An arginine projects from a loop between two strands of the target, a bacterial GIY-YIG domain-containing protein. The starting nanobody (VHH) met it with CDR3, while CDR2 lay against nearby helices. All structures and binding effects described here were computed, and none was measured.

Target sequence: MNYTYIMKCRDGSLYTGWTNDLERRVREHNAGKGAKYTKSRRPVVLAYFEEFATREEAMSREYAIKRLKRKDKLRLLESEDNPVKKRKAGGD

Starting nanobody: QVQLAESGGGLVQAGGSLRLSCAASGRTSSIYTMGWFRQAPGKERDFVAGIQIYFPIPYYADSVKGRFTITRDNYKNTLYLQMDSLKPEDTAVYYCKGLAETPSGITFTDVWGQGTLVTVSS

Computed backbone of the complex, before any changes:
């Protein structure tokens, strides 16, 4: 599976990326091995993701999300369809 | 406002095990990460283990990896640290920490417990 994701950084800034392994990527970001942007803004929290069958779909969605204004990114985070929020609500 | 209360500390012999608990209360929905830090006498407070609450992902300091296990009870707002194969160098005051969203929802702030002492004798 391939994922487009948003991390919320300690300072409230939002970082968008793609990966084929969400758990590994979150660990990498918090270990300072993810991206320069997130390294100085740790800890970071997985705040949103979308799942895709192909890498190309995930990368295309990543590009689209990066172009959104902050208010529109925040709408994604607060959406009923956000699987991060659904997972908490579903009693993990 | 969020409150954290640790328990489970005590005296244990080297090679032994101990389980720490951290009960969260108040505005617990604002907590996005919980974790454990420790402070030995004369040392700085060091990271031990953490876990993300939404979409749980545990992570550990290298010094405890394979010996300590962090878990959270989804139902109780309680964080656990199972500590196995304890060594004298694990002796410290252990603190629970929460990463909580501020009331504005823009940034995170730290919330700390009061600490629980773990003493590992040789």
């Amino acid at each position: 599976m391939n994922y487009t994701y948003i991390m919320k950084c300690r300072d409230g800034s939002l970082y968008t990326g793609w990966t084929n392994d969400l758990e590994r990527r979150v660990r990498e970001h918090n270990a300072g091995k993810g991206a320069k942007y997130t390294k100085s803004r740790r800890p970071v929290v997985l705040a949103y993701f979308e799942e895709f069958a192909t890498r190309e779909e995930a990368m295309s969605r990543e590009y689209a999300i990066k172009r959104l204004k902050r208010k529109d990114k925040l709408r994604l985070l607060e959406s009923e369809d956000n699987p991060v929020k659904k997972r908490k609500a579903g009693g993990d | 406002q969020v409150q954290l209360a640790e328990s489970g500390g005590g005296l244990v012999q080297a090679g032994g095990s101990l389980r720490l608990s951290c009960a969260a209360s108040g505005r617990t929905s604002s907590i996005y990460t919980m974790g454990w830090f420790r402070q030995a006498p004369g040392k700085e407070r060091d990271f031990v283990a953490g876990i993300q609450i939404y979409f749980p992902i545990p992570y550990y300091a290298d010094s405890v990896k394979g010996r300590f296990t962090i878990t959270r009870d989804n139902y109780k707002n309680t964080l656990y640290l199972q500590m196995d194969s304890l060594k004298p160098e694990d002796t410290a005051v252990y603190y629970c920490k929460g990463l909580a969203e501020t009331p504005s929802g823009i940034t995170f702030t730290d919330v700390w417990g009061q600490g629980t002492l773990v003493t590992v004798s040789s």

Numbering is sequential along each chain, rather than by an antibody scheme. Each trial made substitutions in the template, the best nanobody up to that point.

## Trial 1: positions 106 and 108

Versus the template, I106T with F108Y was predicted to bind far worse. No reliable pose emerged. In CDR3, I106 had only grazed the target, whereas F108 had packed against target K8, C9, R10 and V45 and shared a backbone hydrogen bond with R10. An added hydroxyl may have suited that niche poorly.

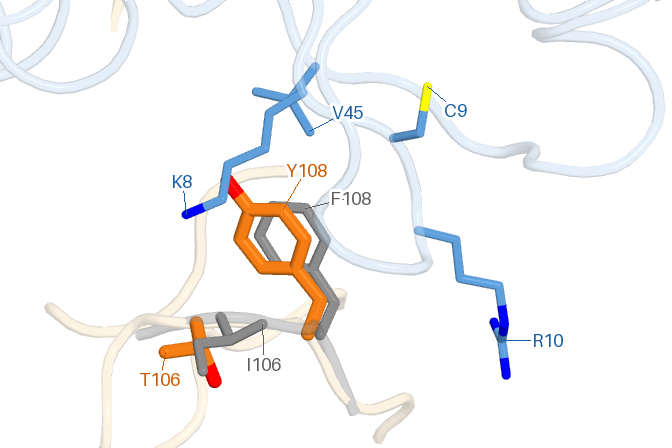
F108Y and I106T near target K8, C9, R10 and V45, with old side chains gray, new ones orange and target residues blue. These views use one predicted model apiece and draw its polar contacts as dashes; the text counts only contacts that most of the models share.

## Trial 2: positions 54 and 57

The predicted consequence of Y54D with I57F was greatly weakened binding. The complex could not be modelled confidently. In CDR2, Y54 had rested on target K88, and I57 on target E23 and V26. Lost aromatic packing or crowding against the helix could have been responsible.

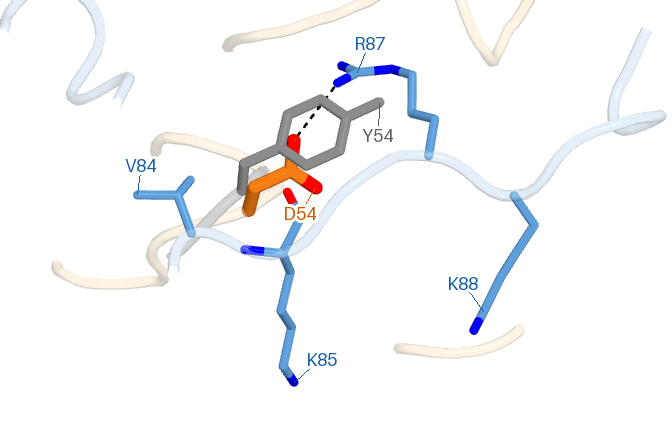
Y54D with target V84, K85, R87 and K88.

## Trial 3: positions 58 and 107

The computed effect of P58T with T107S on binding was favorable. T58 kept the backbone hydrogen bond to target R27, and S107 still packed on target D11. Nearby, binder Q52 moved its hydrogen bond from the backbone of target L46 to that of V44, while binder F55 traded target F49 for E23. Removing proline may have let CDR2 settle differently, although neither substitution was tested alone. Both entered the template.

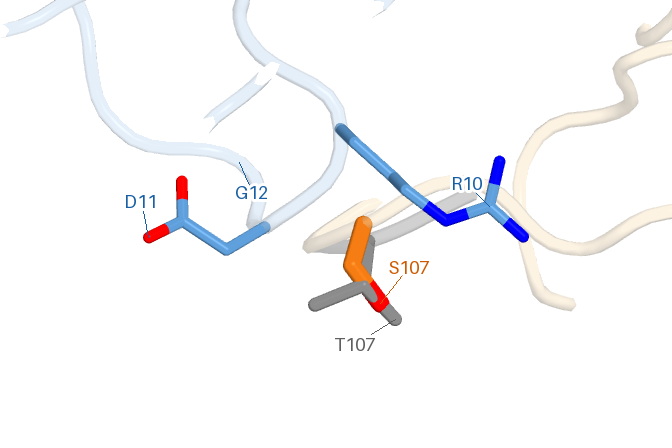
T107S with target R10, D11 and G12.

## Trial 4: positions 99 and 108

Against the template, L99G with F108V gave much poorer predicted binding. G99 lost leucine's contact with target P43, and V108 retained only K8 among the ring's partners, losing the backbone bond to R10. The pose shifted, plausibly because the smaller residues left CDR3 too little nonpolar surface to hold it.

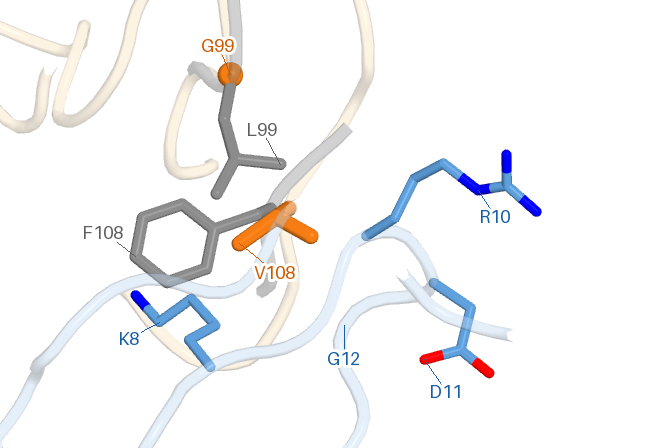
F108V and L99G with target K8, R10, D11 and G12, the old binder laid onto the new pose.

## Trial 5: positions 106 and 108

I106H with F108Y sharply weakened modelled binding. H106, like isoleucine, only brushed the target. Y108 kept K8, C9 and R10, including the backbone bond, but lost V45. A second setback with tyrosine suggested that this nonpolar edge disfavored a hydroxyl, though position 106 had changed both times.

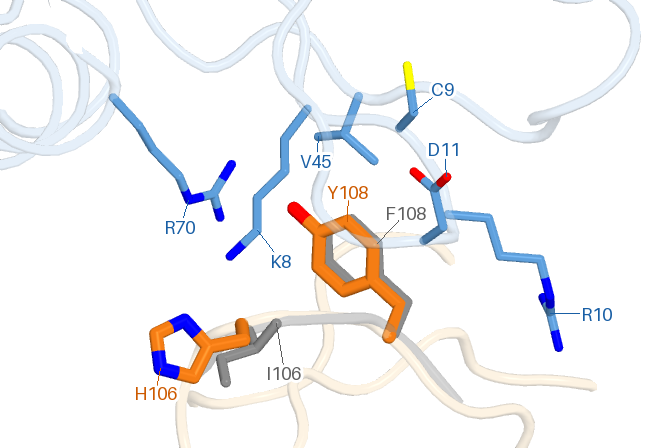
F108Y and I106H with target K8, C9, R10, D11, V45 and R70.

## Trial 6: positions 99 and 108

The predicted effect of L99F with F108D was strongly detrimental. F99 packed on target P43 as leucine had, but D108 held no lasting contact, and the pose moved. Despite the basic target residues K8 and R10 nearby, a carboxylate apparently could not replace a ring lying along their aliphatic stems.

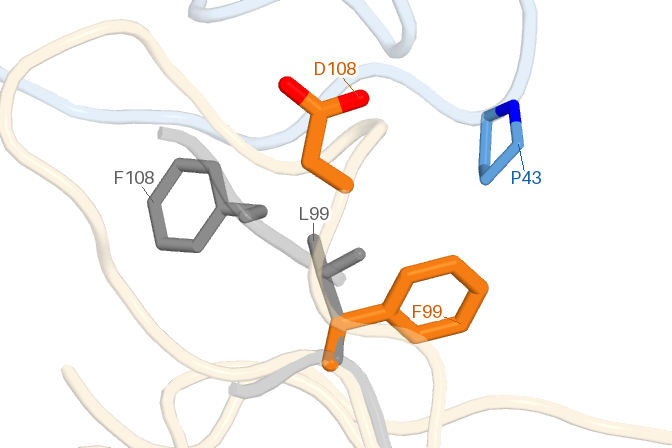
F108D and L99F with target P43, the old binder laid onto the new pose.

## Trial 7: positions 32 and 110

Compared with the template, Y32V with D110E was expected to bind far worse. No dependable pose was found. Y32 in CDR1 had spanned target V45 and K88, hydrogen bonding to the latter, and D110 in CDR3 had formed a salt bridge with target R10. Valine probably lacked the reach, and glutamate's extra length may also have mattered.

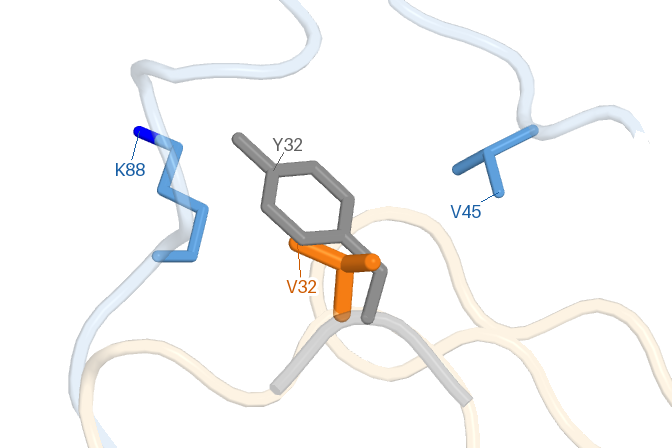
Y32V with target V45 and K88.

## Trial 8: positions 55 and 59

F55Q with Y59W brought a large loss of predicted binding. The binder's placement became uncertain. F55 had covered target L22, E23, V26 and L46, a mostly hydrophobic patch ill suited to a polar amide. Y59 had only skimmed target V26, R27 and N30, but tryptophan's bulk could have contributed.

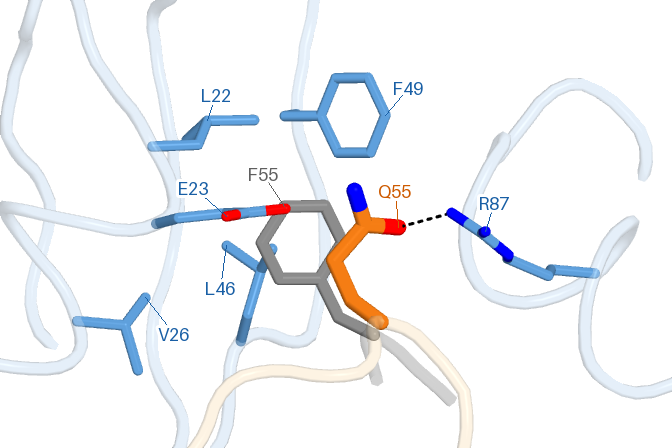
F55Q with target L22, E23, V26, L46, F49 and R87.

## Trial 9: positions 33 and 57

The effect of T33I with I57V on modelled binding was favorable. Threonine in CDR1 had scarcely reached target V45, whereas I33 packed on both P43 and V45, a nonpolar match. The smaller V57 kept target E23, V26 and R27, and binder Y59 gained packing and a hydrogen bond with target N30. Both substitutions were carried forward, their separate shares unresolved.

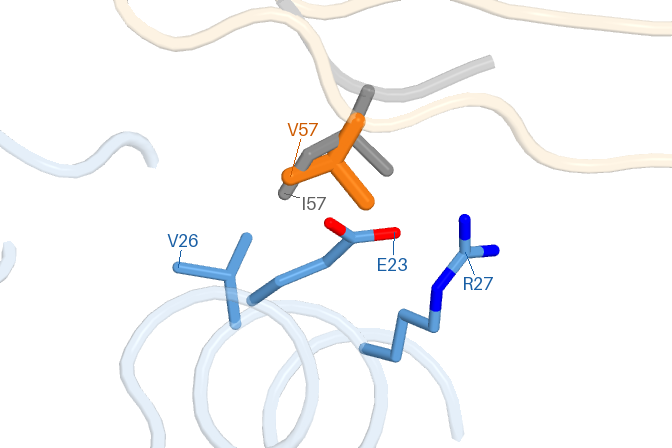
I57V with target E23, V26 and R27.

## Trial 10: positions 52 and 105

Versus the template, Q52I with G105Y was computed to bind far worse. It yielded no trustworthy pose. Q52 in CDR2 had hydrogen bonded to the backbone of target V44 and L46, which an isoleucine side chain cannot do. G105 in CDR3 had bonded through its backbone to target K8, in a geometry that tyrosine may have disturbed.

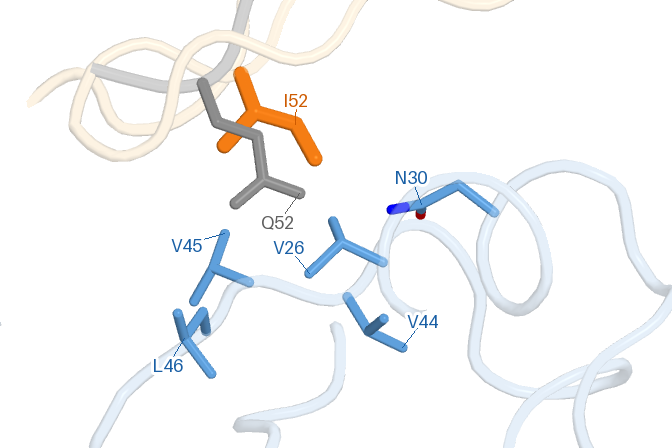
Q52I with target V26, N30, V44, V45 and L46.

## Trial 11: positions 32 and 99

The predicted consequence of Y32W with L99F was strengthened binding. W32 gave up the hydrogen bond to target K88 but kept packing on V45 and K88 and added V84. F99 extended from target P43 to R10 and V45. The larger rings seemed to cover this surface more fully, and both joined the template. L99F had also appeared in trial 6, suggesting that F108D drove that loss.

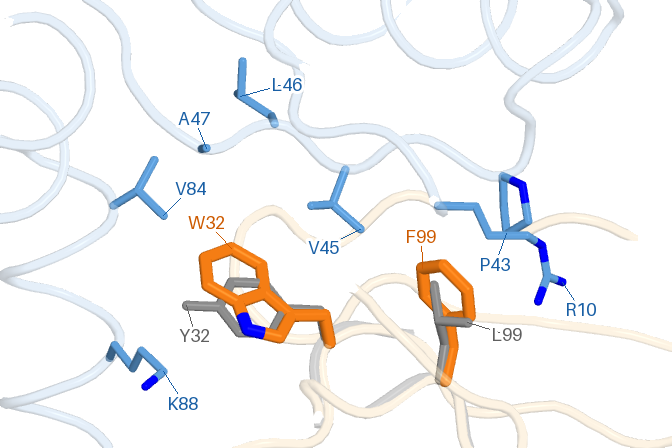
Y32W and L99F with target R10, P43, V45, L46, A47, V84 and K88.

## Trial 12: positions 57 and 97

The computed effect of V57D with K97L was severely detrimental. D57 gained a salt bridge with target R27 but lost E23 and V26, and the hydrogen bonds from binder Q52 to target V44 and binder T58 to target R27 disappeared. L97 in CDR3 removed a like charge near target R10 without making a stable contact. The improved charge pairing apparently could not offset the disruption of CDR2.

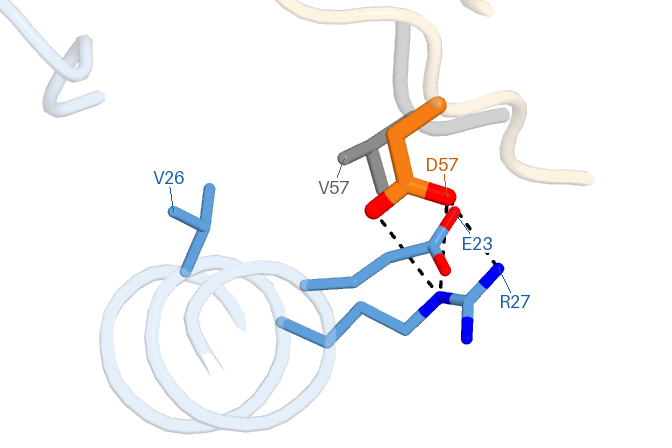
V57D with target E23, V26 and R27.

## Trial 13: positions 53 and 54

Relative to the template, I53V with Y54I was predicted to bind worse. V53 lost a faint contact with target R87, while I54 added target V84 and R87 to K88. Elsewhere, binder Q52 lost its packing on target V45, and binder F55 traded target V26 for R87. With contacts both gained and lost, the cause was unclear.

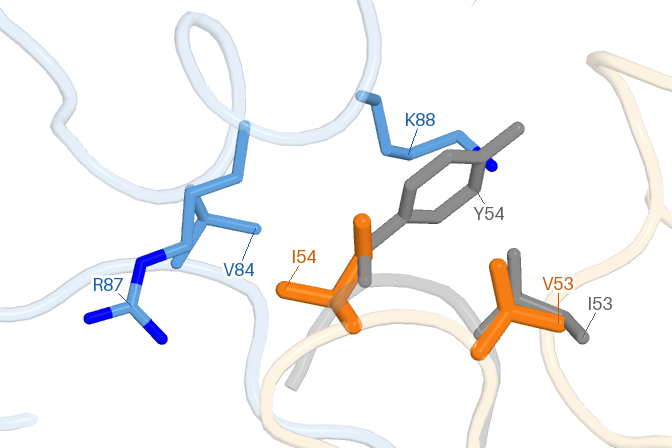
Y54I and I53V with target V84, R87 and K88.

## Trial 14: positions 33 and 110

I33V with D110E greatly weakened predicted binding. V33 lost target P43 and only grazed V45, much like the original threonine. E110 preserved the salt bridge with target R10. Lost packing was the more visible explanation, but D110E had also featured in trial 7 and could not be cleared.

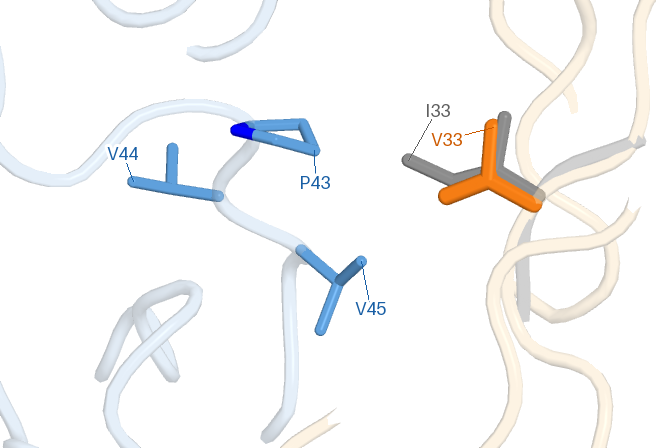
I33V with target P43, V44 and V45.

## Trial 15: positions 59 and 108

The effect of Y59I with F108L on computed binding was highly unfavorable. I59 lost tyrosine's packing on target R27 and its hydrogen bond to N30. L108 kept the backbone bond to target R10 but none of the ring's packing, and binder F99 lost target V45. Hydrophobicity alone seemed a poor replacement for these aromatics.

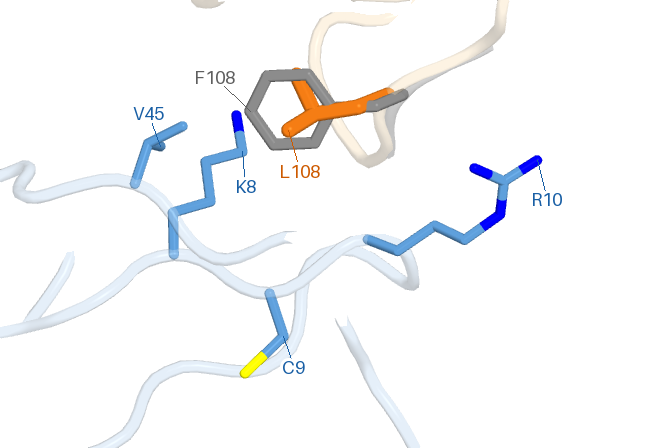
F108L with target K8, C9, R10 and V45.

## Trial 16: positions 108 and 110

Versus the template, F108N with D110T was modelled to bind far worse. No convincing pose remained. The pair removed both the ring beside target R10 and the carboxylate that had paired with it, probably leaving CDR3 poorly anchored.

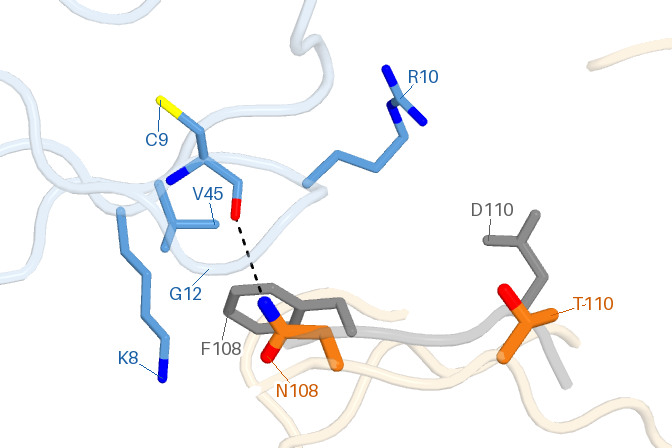
F108N and D110T with target K8, C9, R10, G12 and V45.

## Trial 17: positions 107 and 108

The predicted consequence of S107H with F108G was much weaker binding. H107 still packed on target D11, but G108 kept only a glancing contact with R10. Binder W32 lost target V84 and binder F99 lost target V45, suggesting that the ring had also supported packing elsewhere.

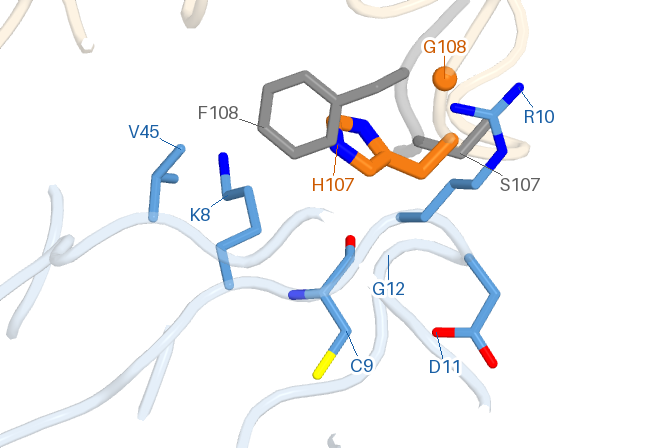
F108G and S107H with target K8, C9, R10, D11, G12 and V45.

## What the predictions favored

The best design came from trial 11 and carried Y32W, T33I, I57V, P58T, L99F and T107S. Its interface was modelled confidently, and it was predicted to bind far better than the start.

Final nanobody: QVQLAESGGGLVQAGGSLRLSCAASGRTSSIWIMGWFRQAPGKERDFVAGIQIYFPVTYYADSVKGRFTITRDNYKNTLYLQMDSLKPEDTAVYYCKGFAETPSGISFTDVWGQGTLVTVSS

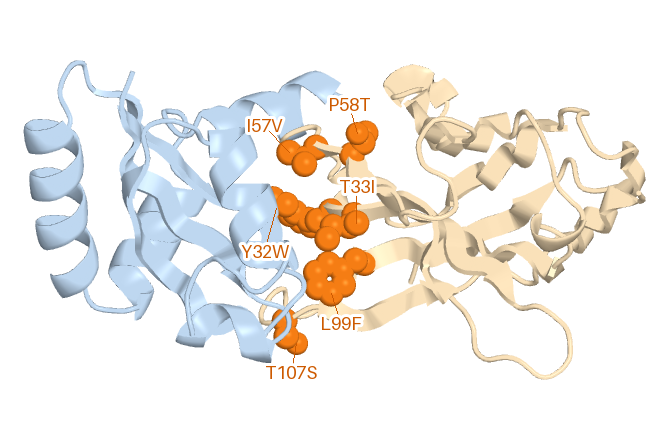
The final complex, with the target pale blue, the binder pale orange and side chains differing from the start as orange spheres.

The predictions favored broad nonpolar coverage of target P43 and V45, supplied by binder W32, I33 and F99, with F108 fitted against target K8, C9, R10 and V45. Every trial replacing F108 fared far worse, though each included another substitution. Along the target helix bearing L22 to N30, they favored aromatic F55, compact nonpolar V57, and Y59 with its hydrogen-bonding hydroxyl.

Polar contacts framed this core: binder Q52 to the backbone of target V44, the backbones of binder T58 and G105 to target R27 and K8, and salt bridges from binder E101 to target K8 and binder D110 to target R10. The predictions argued against shrinking the core side chains, removing the amide at 52, or trading packing for charge. Aspartate at binder positions 54, 57 or 108 accompanied large predicted losses despite the basic target residues nearby.